The target is an actinomycete protein of the polyketide cyclase / dehydrase and lipid transport family, or possibly one domain of it. Its site combines a greasy stretch of helix and neighbouring loops with a rim rich in arginine.

Target sequence: MTHVYRFRSQWRLDASAPEVYEALRDVAAYPRWWRQVRSAEQLDDESGEISCRSFLPYTLRFVATRDIEDPIGLRLRAHLKGDLNGFSEWNVAAQDPAGTTATFVEEVTLGNPMLRRISAVTRPVMVANHSAMMRSGERGLQALLDRADRAAPE

The starting design is a 68-residue minibinder: MKKKLEDMTAKELLKAMKKNAYKQAEEDMGDEDEGDDNRFYFYDGKPFSSFKELLEYIFDEAEKALNQ

Co-folded model of the target and the binder:
Amino acid sequence: MTHVYRFRSQWRLDASAPEVYEALRDVAAYPRWWRQVRSAEQLDDESGEISCRSFLPYTLRFVATRDIEDPIGLRLRAHLKGDLNGFSEWNVAAQDPAGTTATFVEEVTLGNPMLRRISAVTRPVMVANHSAMMRSGERGLQALLDRADRAAPE
Amino acid sequence: MKKKLEDMTAKELLKAMKKNAYKQAEEDMGDEDEGDDNRFYFYDGKPFSSFKELLEYIFDEAEKALNQ
């Protein structure tokens, strides 16, 4: 009965794979570059509370708990609980001849019973909402990485 | 704080989401993004050349579904 949203998106970034991995690992900084991420506050060594606002007239809040943090394989995965329940995952890879691909996978259900009850009407809107967030995040991260590159002495 | 999510009708929620979606598209894309990329959005087997066109299609379909 509960609909599961399954998303897969890919970002292409003009930055090295280690730089992209480290930016994505630093979830506390997400509000600085990802417009729809309103806050990201650490709760303990393994988890933080994330709030997001996009199409819904409501701020979604959930706890993200570290599942995988693989700096060699460039893979990041978190378990999500709250207004979103499931997981999200980044896989980062250097792209030939230059740049980096970051692949995002997310599988979640909505925690709010009202939203679940009317999901037949709202499913396509939530898909568009995801697309908007991913477009905005790709542009925001690229801008952050461009600023960091300009500040670095070479 | 105006109206709780659980107190909204489906029609009220869809209207609010539509308003926010168009506002967000305008804020995130801006004038400098119009006609700038070879971006295509695919939904329901159909290509859309702009995110605003995709939103128009999606909200029209959601409104039709609500009225059935």

Every structure and binding outcome here comes from computation, and none from measurement. Replacements always refer to the binder.

The first candidate is L5K+R39T, predicted to be a looser binder than the starting design. Binder Lys5 still rests on target Tyr58, as the leucine does, but brings a charge to a hydrophobic contact. Binder Thr39 escapes a like-charge encounter with target Arg135 but gives up most of the packing there. Either could be the cost.

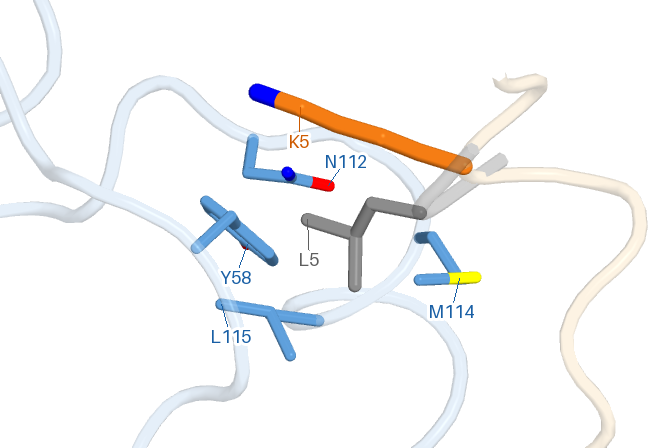
L5K near target Tyr58, Met114 and Leu115, with the old side chain gray, the new one orange and target residues blue. Here and below, any dashes link polar atoms that lie close in one sampled model; the text follows the consensus of the predictions, so the two can differ.

The predicted effect of M1K+L5I+L13F is stronger binding. Binder Ile5 adds target Pro57 to its Tyr58 contact. Binder Phe13 leaves target Ile118 but spreads over Leu56, Pro57, Tyr58, Met114 and Leu115, while position 1 stays off the interface. Broader hydrophobic cover may explain the gain, though the replacements cannot be credited separately. This becomes the current lead.

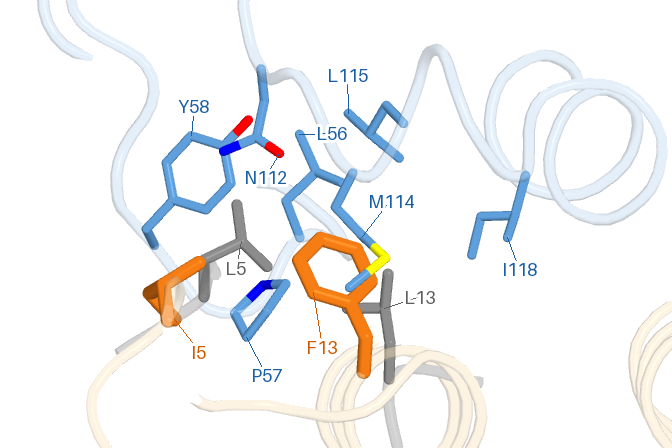
L13F and L5I with target Leu56, Pro57, Tyr58, Met114, Leu115 and Ile118.

The L55W variant is predicted to be a far worse binder than the current lead. In the binder's second helix, Leu55 lies against target Phe55. Tryptophan also reaches target Ala128 and Ala132, but the pose shifts and binder Asn20 loses its hydrogen bond to the target backbone. The ring is probably too bulky here.

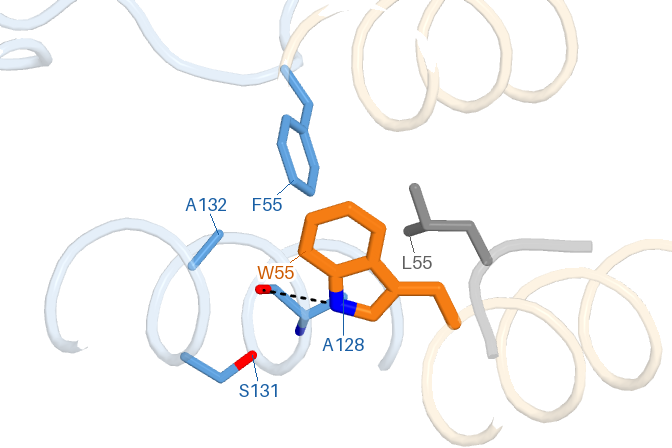
L55W with target Phe55, Ala128 and Ala132.

F51V+F59Y+A62V is expected to bind much less strongly. In the current lead, binder Phe51 covers target Phe55, Ala128 and Ala132, binder Phe59 meets target Val125, and binder Ala62 meets target Val121. The candidate yields no reliable bound arrangement, so the damage cannot be traced to any one change along this helix.

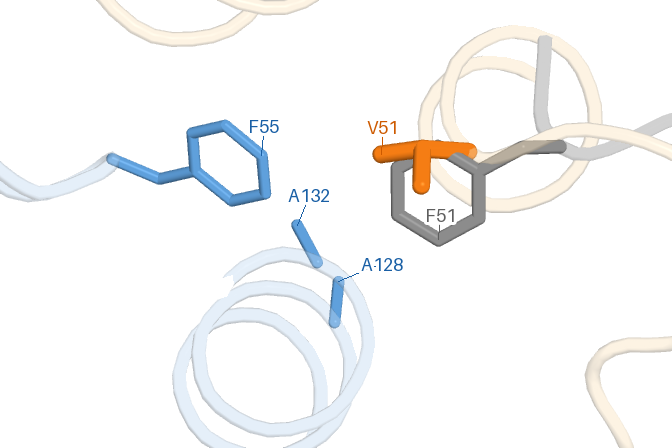
F51V with target Phe55, Ala128 and Ala132.

Next is D33W+F59V, modelled as a far looser binder than the current lead. Binder position 33 has no lasting contact before or after. Shortening binder Phe59 removes its contact with target Val125, and the pose moves. Lost hydrophobic reach is a plausible cause, though the tryptophan may contribute.

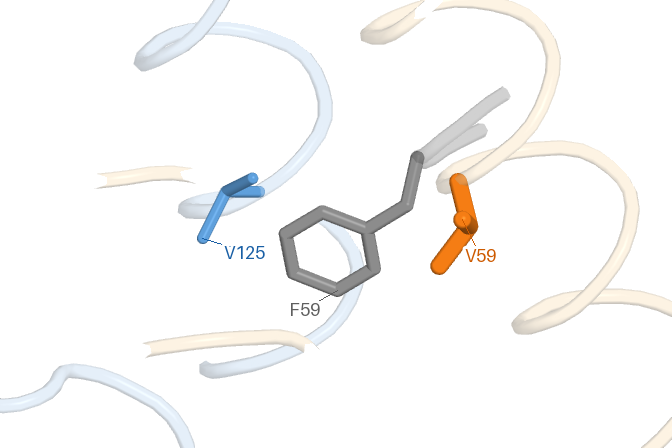
F59V with target Val125.

The computed effect of D31Y is that binding gets stronger. Neither side chain at this binder loop position holds on to the target. Elsewhere, binder Glu27 gains a salt bridge to target Arg53 and binder Leu14 meets target Val121, while other packing is lost. The contacts offer no direct explanation. D31Y joins the current lead.

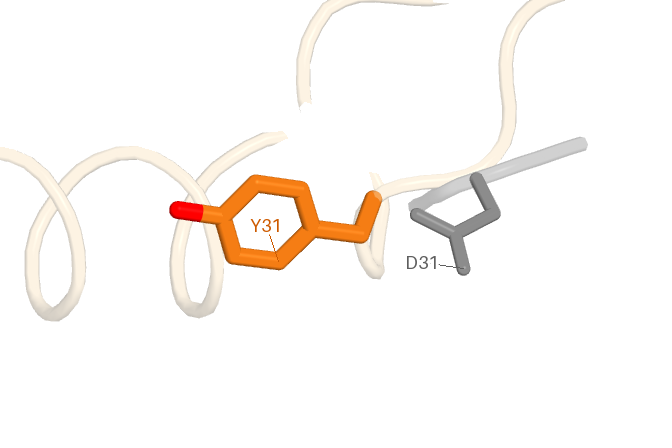
D31Y, with no target residue near enough to draw.

F13W+D33E+R39Q is predicted to be a much worse binder than the current lead. Binder Trp13 keeps the phenylalanine's contacts and adds target Tyr58. However, binder Asp33's salt bridge to target Arg135 disappears, as does binder Arg39's to target Glu138, and binder Phe40 leaves target Trp11. Disruption of this region may outweigh any extra packing.

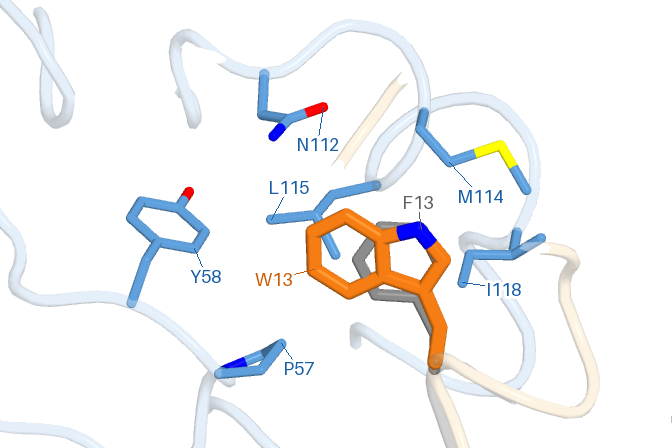
F13W with target Pro57, Tyr58, Met114, Leu115 and Ile118.

The F13L+D36E variant is predicted to bind more strongly. Binder position 13 returns to leucine, keeping target Met114 and Ile118 but releasing Leu115 and Pro57, which binder Met17 now covers. Binder Glu36 lacks the aspartate's salt bridge to target Arg12. These losses do not explain a gain, but they suggest that position 13 need not be aromatic. Both replacements enter the current lead.

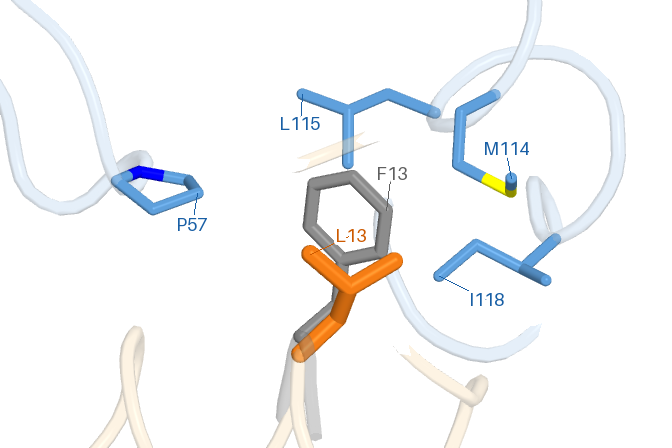
F13L with target Pro57, Met114, Leu115 and Ile118.

With K11Q+E26K+G35E, the binder is expected to be about as tight as the current lead. None of these positions steadily touches the target in either form, which fits the outcome, although binder Asp33 loses its bridge to target Arg135. The replacements are not kept.

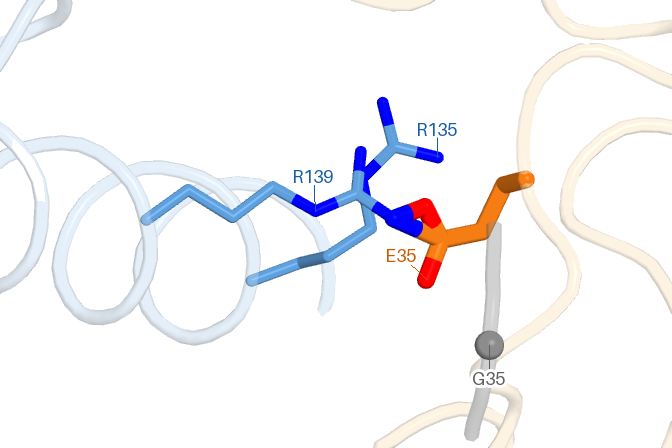
G35E near target Arg135 and Arg139, with the old binder laid onto the new pose.

The expected effect of D28E+D33T+I58M is weaker binding. The binder's Asp28 and Asp33 form salt bridges with target Arg53 and Arg135 respectively, whereas their successors only graze the target. Binder Met58 trades target Val125 for Val127. Lost charge pairing and altered packing are both possible causes.

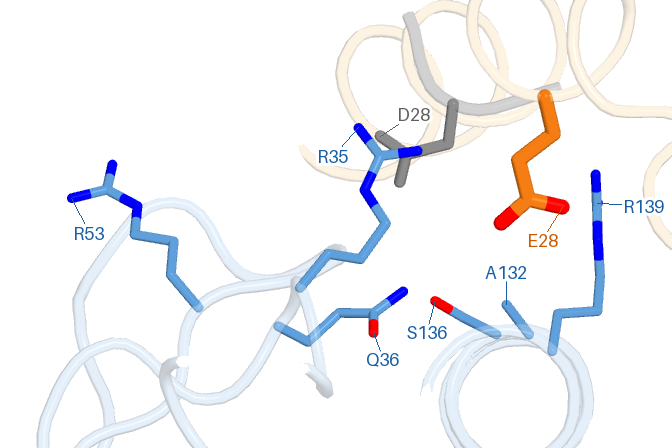
D28E with target Arg35, Gln36, Arg53 and Arg139.

D28E+N38G is predicted to be about as good a binder as the current lead. Binder Glu28 again leaves target Arg53, but here it bridges to Arg35 and hydrogen-bonds to Gln36 and Ser136. Binder position 38 stays out of contact. The new polar partners seem to compensate, and the current lead stands.

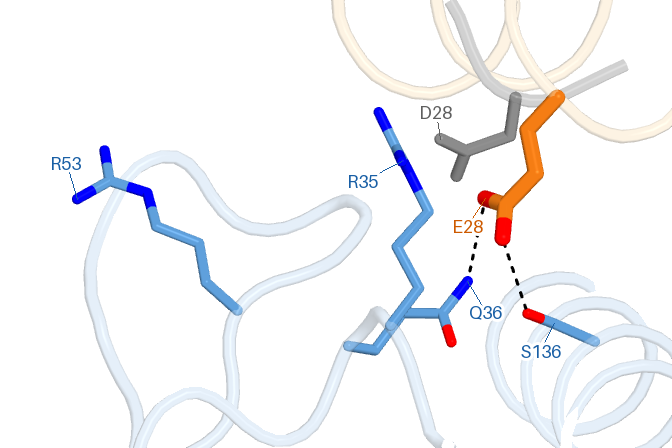
D28E with target Arg35, Gln36, Arg53 and Ser136.

The A21L+D37E variant is computed to bind less strongly. Binder Leu21 sits on target Phe55, as the alanine does. Binder Asp37 bridges to target Arg135 and Arg139, but the longer glutamate turns to Arg12. Binder Gln24 also loses its hydrogen bonds to target Arg53 and the Ser54 backbone. Crowding near that loop or the misplaced acid could be responsible.

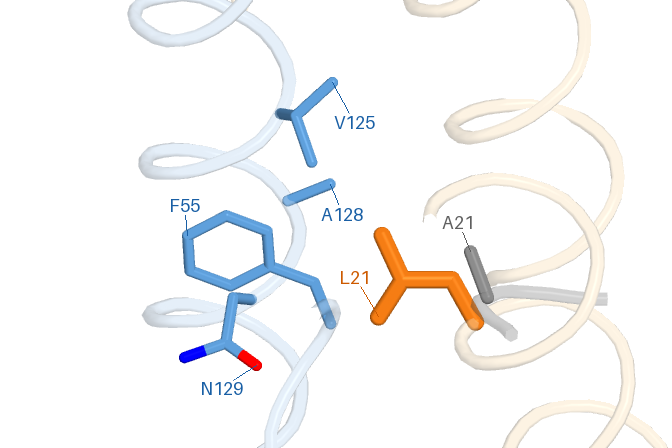
A21L with target Phe55, Val125 and Ala128.

D28E+D37K+I58M is modelled as a far looser binder than the current lead. Binder Glu28 exchanges target Arg53 for Arg135 and Ser136, and binder Met58 again slips off target Val125. Binder Lys37 finds no partner. Putting a positive charge where an acid pairs with target arginines is a likely contributor.

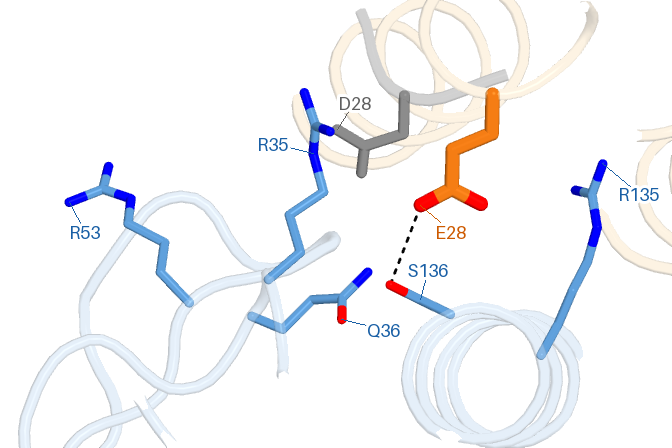
D28E with target Arg53, Arg135 and Ser136.

The predicted effect of D28S is that binding weakens. The short, neutral serine loses the salt bridge to target Arg53 and gains nothing in its place. Binder Gln24 also releases target Arg53, and binder Asp37 releases target Arg139. This lone replacement suggests that an acid at position 28 helps secure the rim.

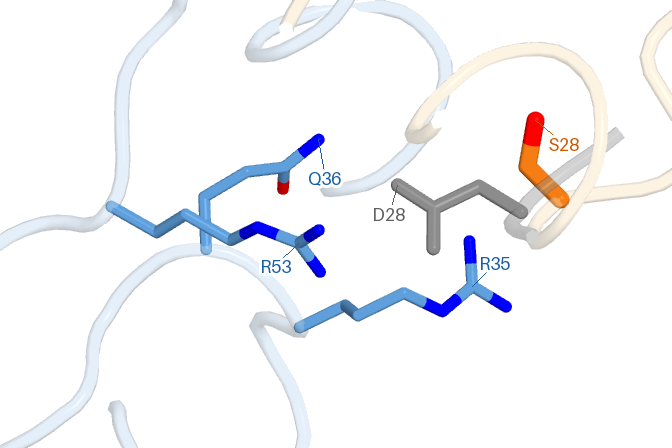
D28S with target Arg35, Gln36 and Arg53.

The F40H variant is predicted to be a far worse binder than the current lead. In a binder loop, Phe40 lies against target Trp11, Met134, Arg135 and Glu138. Histidine retains the backbone hydrogen bond to target Ser131 and hydrogen-bonds to Glu138, but loses Trp11. Binder contacts with target Arg53 also drop away. The pocket appears to prefer the larger, nonpolar ring.

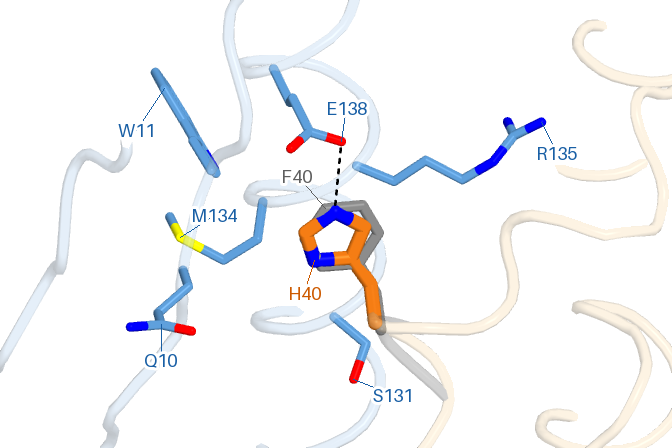
F40H with target Trp11, Ser131, Met134, Arg135 and Glu138.

D33T+A65K is expected to bind much less strongly. Binder Thr33 cannot keep the salt bridge to target Arg135. At binder position 65, a small alanine against target Ala120 gives way to a long, charged lysine against Val121. Since the position 33 bridge also vanishes in an earlier candidate with little predicted effect, the lysine is suspect, though not tested alone.

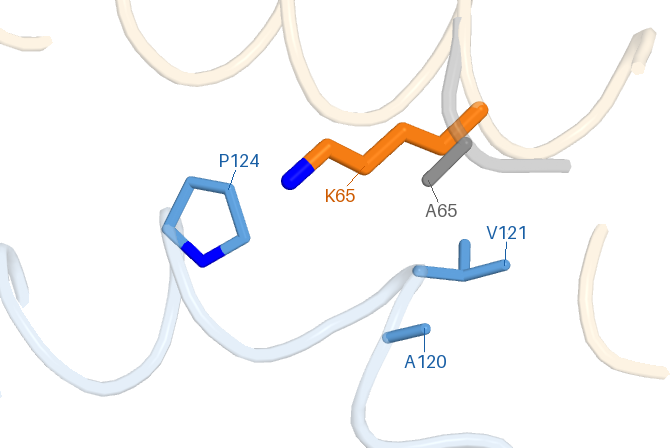
A65K with target Ala120, Val121 and Pro124.

I58M on its own is expected to give a looser binder than the current lead. Binder Ile58 fits against target Pro124, Val125 and Ala128, while methionine swaps Val125 for Val127. The compact, branched isoleucine probably suits this surface better, which may account for part of the losses in the earlier I58M combinations.

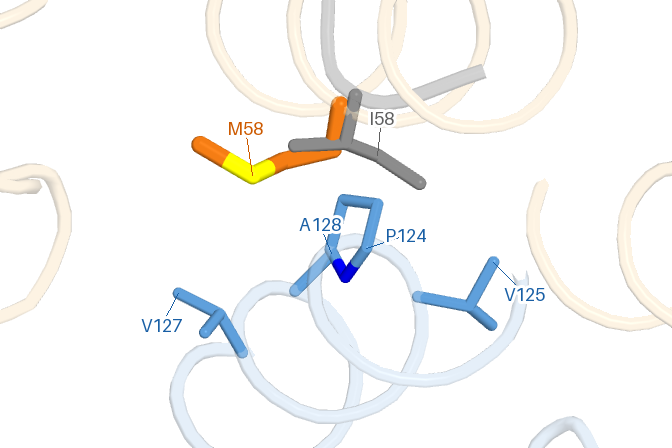
I58M with target Pro124, Val125, Val127 and Ala128.

The modelled effect of D28E+D37K+A62L is much weaker binding. Binder Glu28 hydrogen-bonds to target Gln36 and Ser136 without a salt bridge, and binder Lys37 again has no partner. Binder Leu62 adds target Pro124 to its Val121 contact, but binder Phe40 loses target Trp11 and Ser131. Both D37K candidates fare poorly, which points to the charge reversal without isolating it.

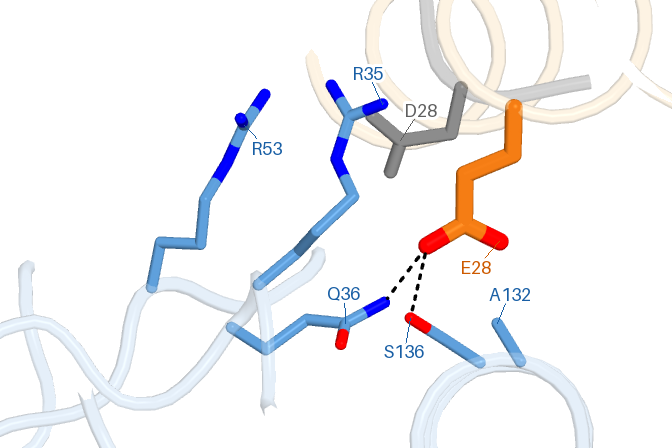
D28E with target Gln36, Arg53 and Ser136.

The best design overall is the lead produced by F13L+D36E. It differs from the start by M1K+L5I+D31Y+D36E and is predicted to bind far better, with a confidently modelled interface.

Final sequence: KKKKIEDMTAKELLKAMKKNAYKQAEEDMGYEDEGEDNRFYFYDGKPFSSFKELLEYIFDEAEKALNQ

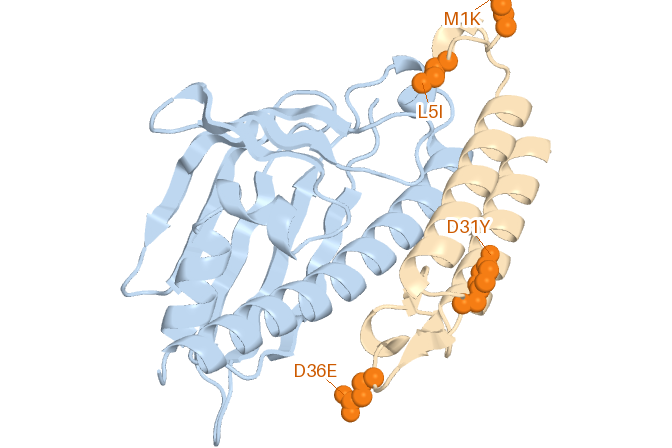
The final complex, with the target pale blue, the binder pale orange and side chains that differ from the start as orange spheres.

The predictions favor a binder that covers the target's greasy surface with well-sized hydrophobic side chains. Binder Ile5, Leu13 and Met17 together span target Leu56, Pro57, Tyr58, Met114 and Ile118. Binder Ala21 and Phe51 meet target Phe55, while binder Ile58, Phe59, Ala62 and Ala65 follow the target helix from Ala120 to Ala128. Binder Phe40 supplies a nonpolar ring beside target Trp11 and Met134.

At the rim, the predictions favor complementary charge: binder Asp28 for target Arg53, binder Asp37 for target Arg135 and Arg139, and binder Arg39 for target Glu138. Binder Asn20 and Gln24 add hydrogen bonds to the target's loop backbone.

The clearest things to avoid in the binder are tryptophan at 55, histidine at 40, methionine at 58 and serine at 28, each predicted to weaken binding on its own. Lysine at 37 or 65 and valine at 51 or 59 also look unfavorable, though that evidence comes only from combined replacements.